Side-chain changes in a minibinder for a Hyphomicrobiales protein

The target is a twin-arginine translocation pathway signal sequence domain-containing protein from Hyphomicrobiales.

Target sequence: MSFTTLRAIAPGASAALALGLMLATTNVAKVMAAEEIATGSFYGESKHVTTGSVTIERDGDKVFVVLGENFSLDGAPNPTLGFTKDGKFDKATEFSDLKKLNGRQVYELPKGIMVSAYDAITVWCAKFAVPLGSAKLK

Starting binder: MTEEQVEELKDFIEALLGIYDLLDEGQFSFAEAILEAQRRRLARLEISPEIRRELEDFIEEMERELERRWAEAQQ

Computed backbone of the complex, before any changes:
């Protein structure tokens, strides 16, 4: 009676890995609904270090702001997210507190914000009304 | 002044006063960046020339205090 030793090693690991790969490939092939409408890379502002990528995606009637896994902010009081036009943060576009200082994050953009009207997405310090970093949108 | 203008002025003054917290915490480089930003913000406020002059004088005093404290911290 040695069912525990046979389960752990060869056939289960190989089958699970192959199955996981198949599911991942079919899921990727199925993702055709989301459309990238903008992208950018952060640079720091106000003596803060802000790095990483951002993508703005349309999925049906909804728009999402996706901070990449490489996103990082070195810290600040009360960071928020919004949009900048001609070097000026538009407070009316402030749509969320920044949930985490690092890593992948997804935000649903409120209706009424036209991304095409803005030059950049900005991590904003609401306490001092200064930008912590921006990503020019292309 | 409209109510929007008064609220903007209040927010500006609160941000300036908050800079003293940065000075007390030794965050001199950040305080410098914020003061530079507040000068640009002051230029855009819809306020009387008299109020603008007083706020400019206050910022100048804060800049001197920042310089003094930063120099002492590097001793």
């Amino acid at each position: 009676m040695s069912f525990t030793t046979l389960r752990a090693i060869a056939p289960g690991a190989s089958a699970a890995l192959a199955l996981g790969l198949m599911l991942a490939t079919t899921n990727v092939a199925k993702v055709m609904a989301a459309e990238e409408i903008a992208t950018g890379s952060f640079y720091g502002e106000s003596k803060h270090v802000t790095t990483g990528s951002v993508t703005i995606e349309r999925d049906g009637d909804k728009v999402f702001v996706v901070l990449g896994e490489n996103f990082s902010l070195d810290g600040a009081p009360n960071p928020t997210l919004g949009f900048t036009k001609d070097g000026k943060f538009d407070k009316a576009t402030e749509f969320s507190d920044l949930k985490k200082l690092n890593g992948r994050q997804v935000y649903e953009l409120p209706k009424g914000i036209m991304v095409s009207a803005y030059d950049a997405i900005t991590v904003w310090c609401a306490k001092f009304a200064v930008p912590l970093g921006s990503a020019k949108l292309k | 002044m409209t109510e929007e203008q008064v609220e903007e002025l209040k927010d500006f003054i609160e941000a300036l006063l908050g800079i003293y917290d940065l000075l007390d915490e030794g965050q001199f480089s950040f305080a410098e960046a914020i003061l530079e930003a507040q000068r640009r913000r002051l230029a855009r406020l819809e306020i009387s020339p008299e109020i603008r002059r007083e706020l400019e004088d206050f910022i100048e005093e804060m800049e001197r205090e920042l310089e003094r404290r930063w120099a002492e911290a590097q001793q």

All structures here are computed, and every gain or loss in binding is a prediction from the modelled interface, not a measurement.

The starting binder is the first template, meaning the best design so far, against which each trial is compared. Trial 1 makes A33Y and R41W in its second helix. The template has no reliable placement on the target, so neither old residue has known contacts. The pair is predicted to diminish binding. The variant's placement is just as uncertain, leaving the loss unexplained.

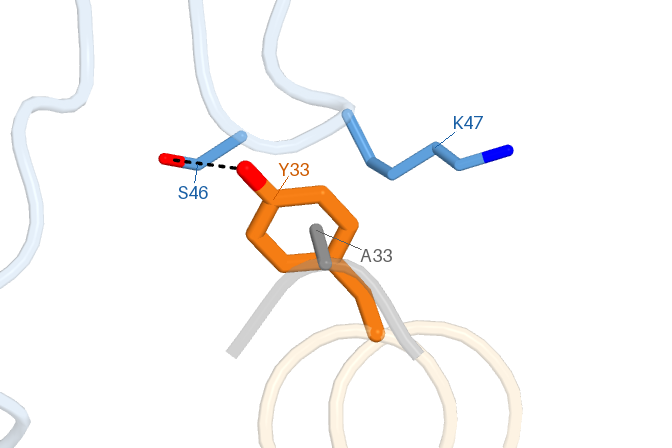
A33Y near the target's Ser46 and Lys47, with the old side chain gray, the new one orange and target residues blue. Here and below, any dashes link polar atoms that lie close in one sampled model; only those that persist from model to model count as bonds in the text.

Trial 2 changes the same helix with F30L and R41Y, again without known contacts. The variant comes out behind in the prediction. It too fails to dock convincingly and is dropped.

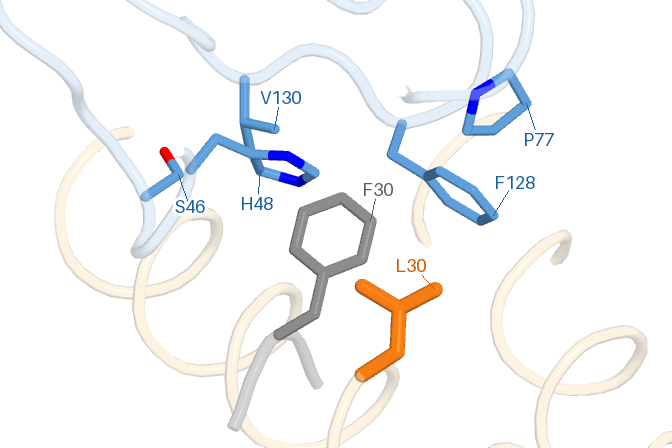
F30L with the target's Ser46, His48, Pro77, Phe128 and Val130.

In trial 3, A15E puts a charge on the first helix, replacing an alanine whose partners are unknown. The calculation disfavors it, and no trustworthy complex emerges to show why.

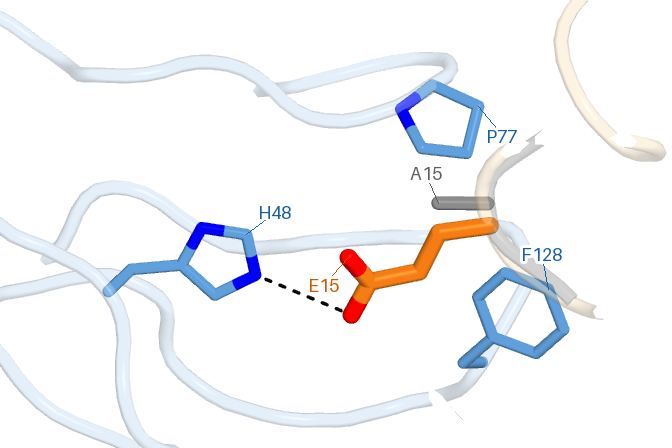
A15E with the target's His48, Pro77 and Phe128, the old binder overlaid on the new pose.

Trial 4 makes I34V, removing one carbon from a second-helix side chain that has no assigned contacts. The modelled interaction gets much stronger, and this variant becomes the template. The binder now docks in a defined way, with Val34 against the target's Phe128 and Val130. Valine probably fits this hydrophobic patch where the longer isoleucine crowds it.

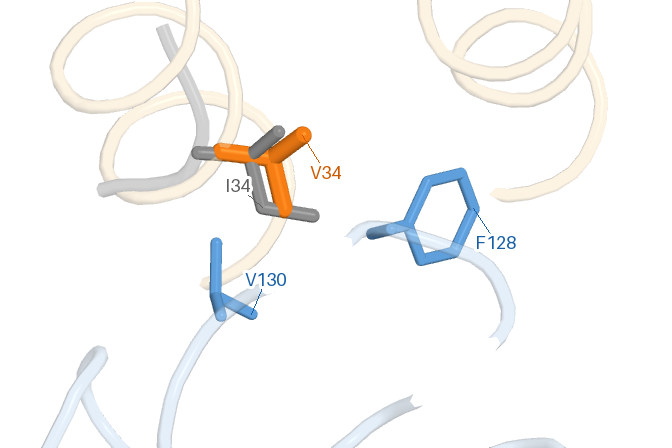
I34V with the target's Phe128 and Val130.

Trial 5 combines I19M, A33G and Q38Y. Ile19, on the first helix, rests on the target's Phe128, Ala33 lies against its Ser46, and Gln38 hydrogen bonds to the backbone of its Phe128. The set is predicted to be strongly deleterious and is discarded. Docking becomes uncertain. Glycine may loosen the helix, or tyrosine may be too bulky, but the effects cannot be separated.

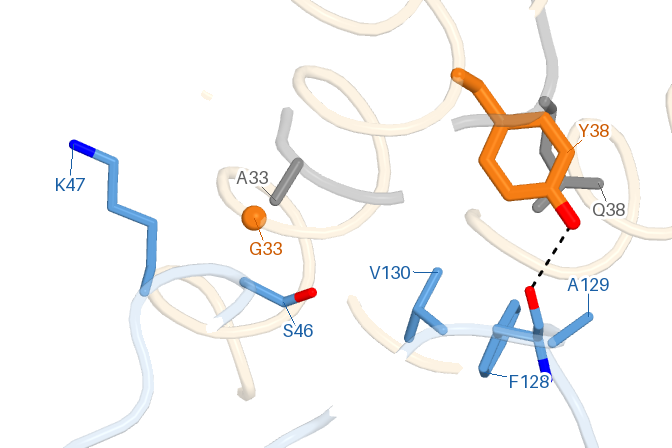
Q38Y and A33G with the target's Ser46, Lys47, Phe128, Ala129 and Val130.

Trial 6 tries A15G, A33H and Q38M. Ala15 grazes the target's Lys127 and Phe128, while Ala33 and Gln38 have the contacts just described. The result is predicted to be neutral, so the template stays. Gly15 keeps the light contacts, His33 adds a hydrogen bond to the target's Ser46, and Met38 loses steady contact. A gain and a loss may cancel, or neither bond may matter much.

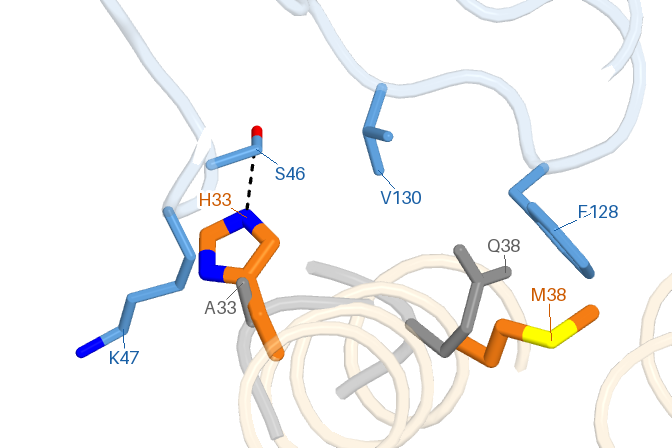
A33H and Q38M with the target's Ser46, Lys47, Phe128 and Val130.

Trial 7 pairs F30Y with A33Q. Phe30 nestles among the target's Ser46, His48, Phe128, Val130 and Leu132, with Ala33 one helical turn away. The variant falls far behind in the prediction and is set aside. It no longer settles on the target. Tyrosine's hydroxyl may be hard to bury in this pocket, though Gln33 could also contribute.

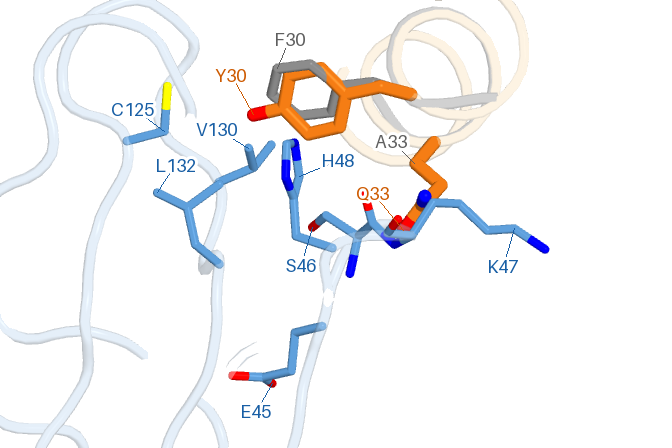
F30Y and A33Q overlaid on the earlier pose, with target residues including Ser46, His48, Val130 and Leu132.

Trial 8 makes I19K and V34I, replacing two residues that lean on the target's Phe128. The modelled interaction gets much weaker, and the template is retained. The defined docking disappears. Restoring isoleucine could explain this alone, given trial 4, so the cost of Lys19 is unknown.

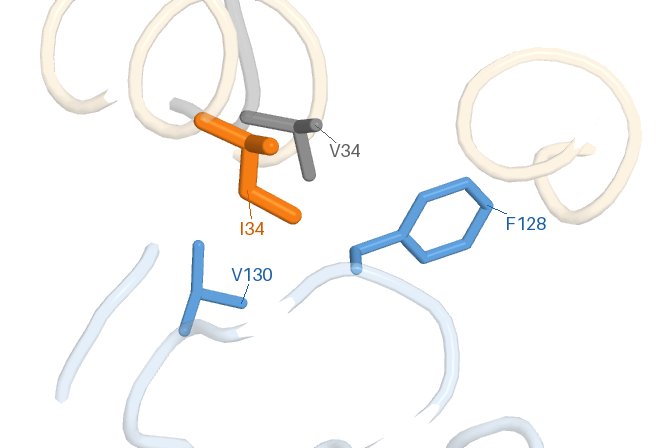
V34I overlaid on the earlier pose, with the target's Phe128 and Val130.

Trial 9 brings S29G, R44E and E67A. Ser29, on the second helix, lies against the target's Lys47, while Arg44 and the third helix's Glu67 make no lasting contact. Together they are predicted to boost binding, and all three enter the template. Gly29 only brushes the lysine, and Glu44 and Ala67 have no stable partners, so the contacts do not explain the gain.

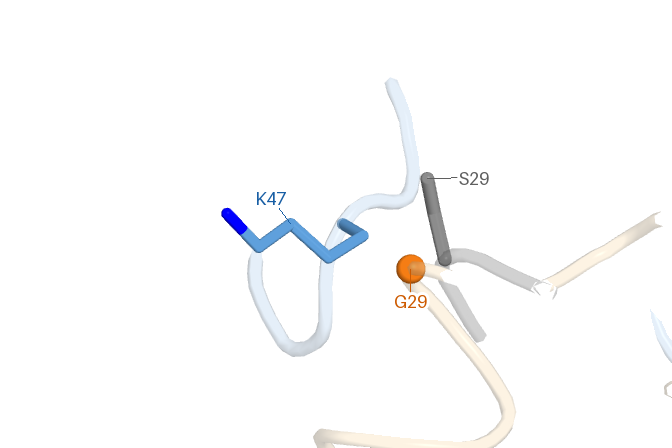
S29G with the target's Lys47.

Trial 10 introduces G29H and V34N. Gly29 skims the target's Lys47, and Val34 sits on its Phe128 and Val130. The calculation strongly disfavors the pair, which is not kept. No dependable complex forms. Polar asparagine likely suits the hydrophobic patch poorly, although His29 may share the blame.

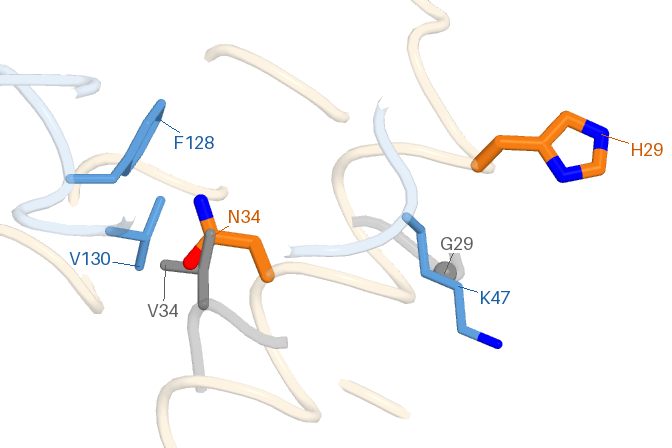
V34N and G29H with the target's Lys47, Phe128 and Val130.

Trial 11 makes I19P, F30D and R41E. Ile19 now lightly touches the target's Phe128, Phe30 fills its pocket, and Arg41 grazes the target's Phe128 and Ala129. Predicted binding drops sharply, and the template stands. The binder's position becomes uncertain. Proline tends to break helices and aspartate puts a charge in a largely nonpolar pocket, so either could be enough.

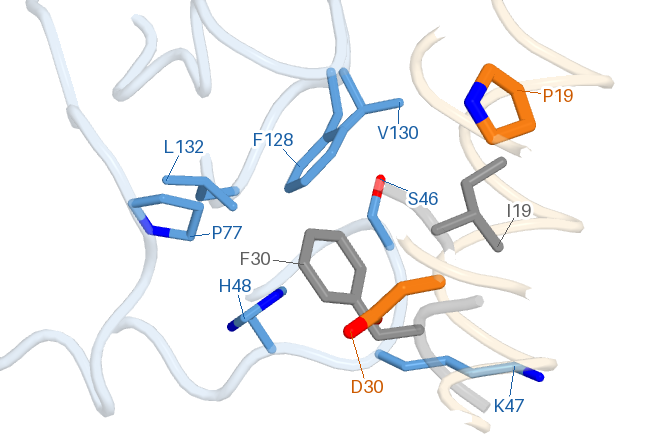
F30D and I19P with target residues including His48, Phe128, Val130 and Leu132.

Trial 12 combines Y20R and Q38H. Tyr20, on the first helix, has no regular partner, and Gln38 hydrogen bonds to the backbone of the target's Phe128. The variant comes out ahead in the prediction and becomes the template. Arg20 makes no steady contact, and His38 lightly meets the target's Phe128, Ala129 and Val130. Elsewhere, the binder's Asp11 gains a salt bridge to the target's Lys91. A small shift in docking may be responsible, but neither change can be credited alone.

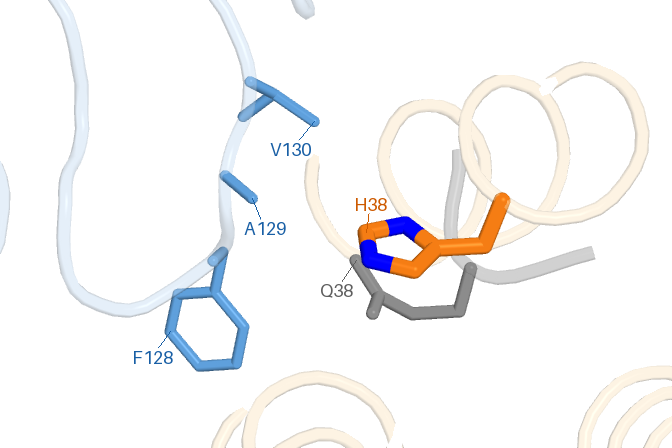
Q38H with the target's Phe128, Ala129 and Val130.

Trial 13 makes A37I, enlarging a second-helix residue that just reaches the target's Val130. Predicted binding is essentially unchanged, and Ala37 stays. Ile37 presses more fully on that valine, and the binder's His38 gains a hydrogen bond to the backbone of the target's Phe128. There seems to be room here, but extra contacts need not improve a design.

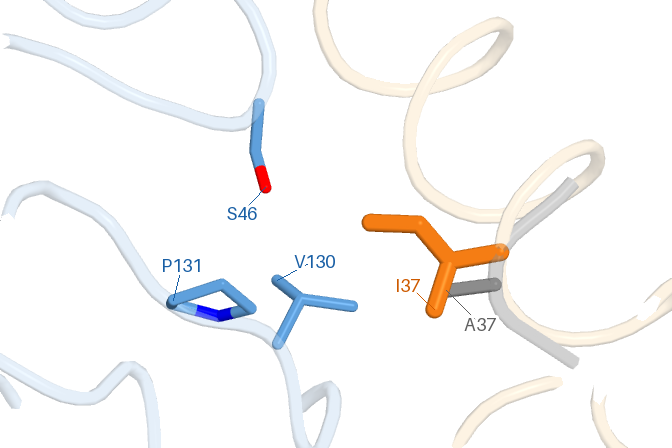
A37I with the target's Ser46, Val130 and Pro131.

Trial 14 tries A15L, L22R and R41K. Ala15 and Leu22 both rest on the target's Phe128 from the first helix, and Arg41 brushes its Ala129. The modelled interaction weakens greatly, and the changes are dropped. The docking is no longer reliable. Leu15 may crowd the aromatic ring, or charged Arg22 may cover it poorly.

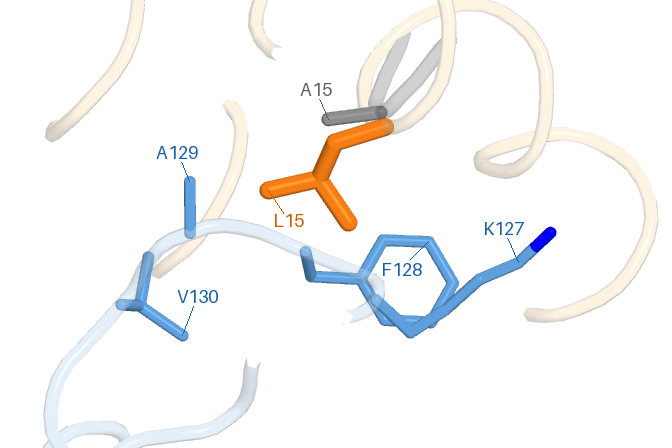
A15L overlaid on the earlier pose, with the target's Lys127, Phe128, Ala129 and Val130.

Trial 15 makes G29W, at the glancing contact with the target's Lys47, and F30Y, in the neighboring pocket. The pair is predicted to be highly deleterious and is not carried forward. The binder again loses its defined placement. Both variants with Tyr30 fare badly, which suggests the hydroxyl is unwelcome, though neither tests it alone.

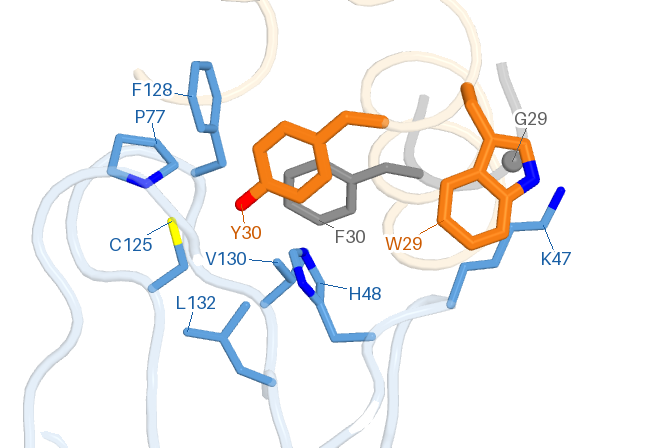
F30Y and G29W with target residues including Lys47, His48, Phe128 and Val130.

Trial 16 pairs T2S with R41N. Thr2, in the binder's N-terminal loop, has no steady contact, and Arg41 only skims the target's Ala129. The calculation finds little difference, leaving the template in place. Neither new residue holds on to the target, so both positions look peripheral.

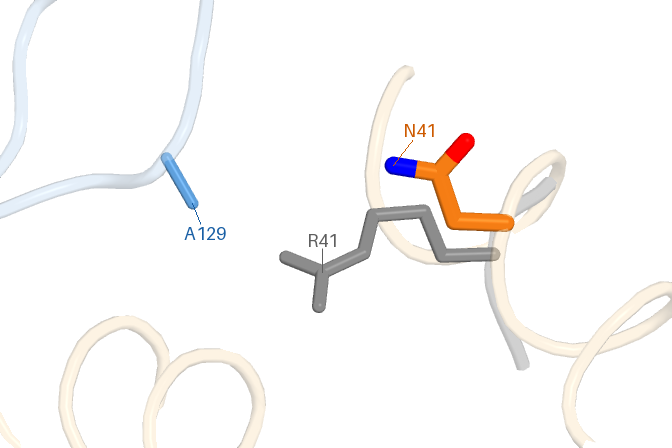
R41N with the target's Ala129.

Trial 17 makes A15W, L22E and G29E. Ala15 and Leu22 lie against the target's Phe128, and Gly29 is beside its Lys47. The variant is predicted to diminish binding greatly and is discarded. It still docks, with Trp15 on the target's Phe128 and Ala129, Glu22 on its Phe128, and Glu29 on its Lys47. The binder's Asp21 gains a salt bridge to the target's Lys127 and His38 bonds to the backbone of the target's Phe128, but the bridge from Asp11 to the target's Lys91 is lost. Tryptophan's bulk or a charge against the ring may outweigh the additions.

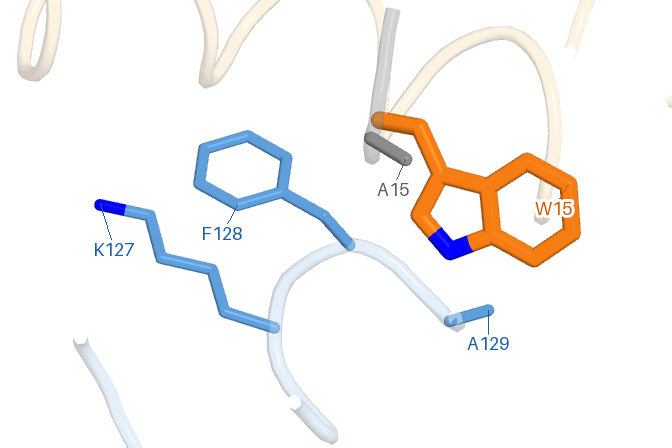
A15W with the target's Lys127, Phe128 and Ala129.

The best design overall comes from trial 12 and carries Y20R, S29G, I34V, Q38H, R44E and E67A. It is far ahead of the starting binder in the prediction, with a confidently modelled interface.

Final binder: MTEEQVEELKDFIEALLGIRDLLDEGQFGFAEAVLEAHRRRLAELEISPEIRRELEDFIEEMERELARRWAEAQQ

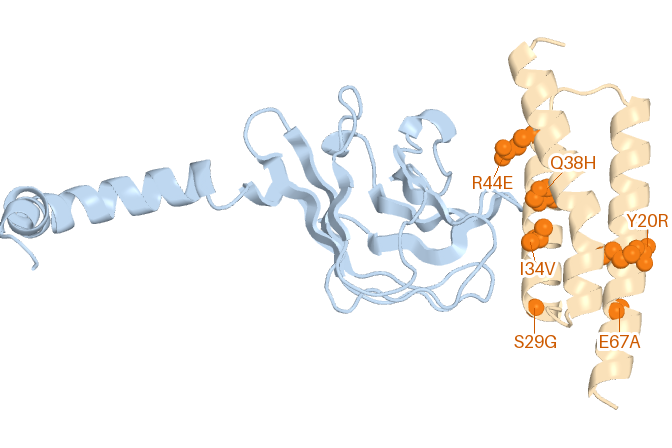
The final complex, with the target pale blue, the binder pale orange and the changed side chains as orange spheres.

The predictions favor a close nonpolar fit around the target's Phe128 and Val130. The clearest preference is for valine over isoleucine at binder position 34. Phe30 makes the broadest contact, also reaching the target's Ser46, His48 and Leu132. Small Ala15 and hydrophobic Leu22 help cover the target's Phe128, while Ala33 rests on its Ser46. In the final model, the binder's acidic Asp11 and Glu44 form salt bridges with the target's Lys91 and Lys88, respectively, although neither bridge is tested alone.

Binder positions 37 and 41 appear more forgiving, accepting isoleucine and asparagine without predicted benefit. The calculation disfavors variants with polar or charged groups at 22, 30 or 34, bulky residues at 15 or 29, or replacements for Ile19. Those warnings come from combined changes, so they are less certain than the preference for Val34.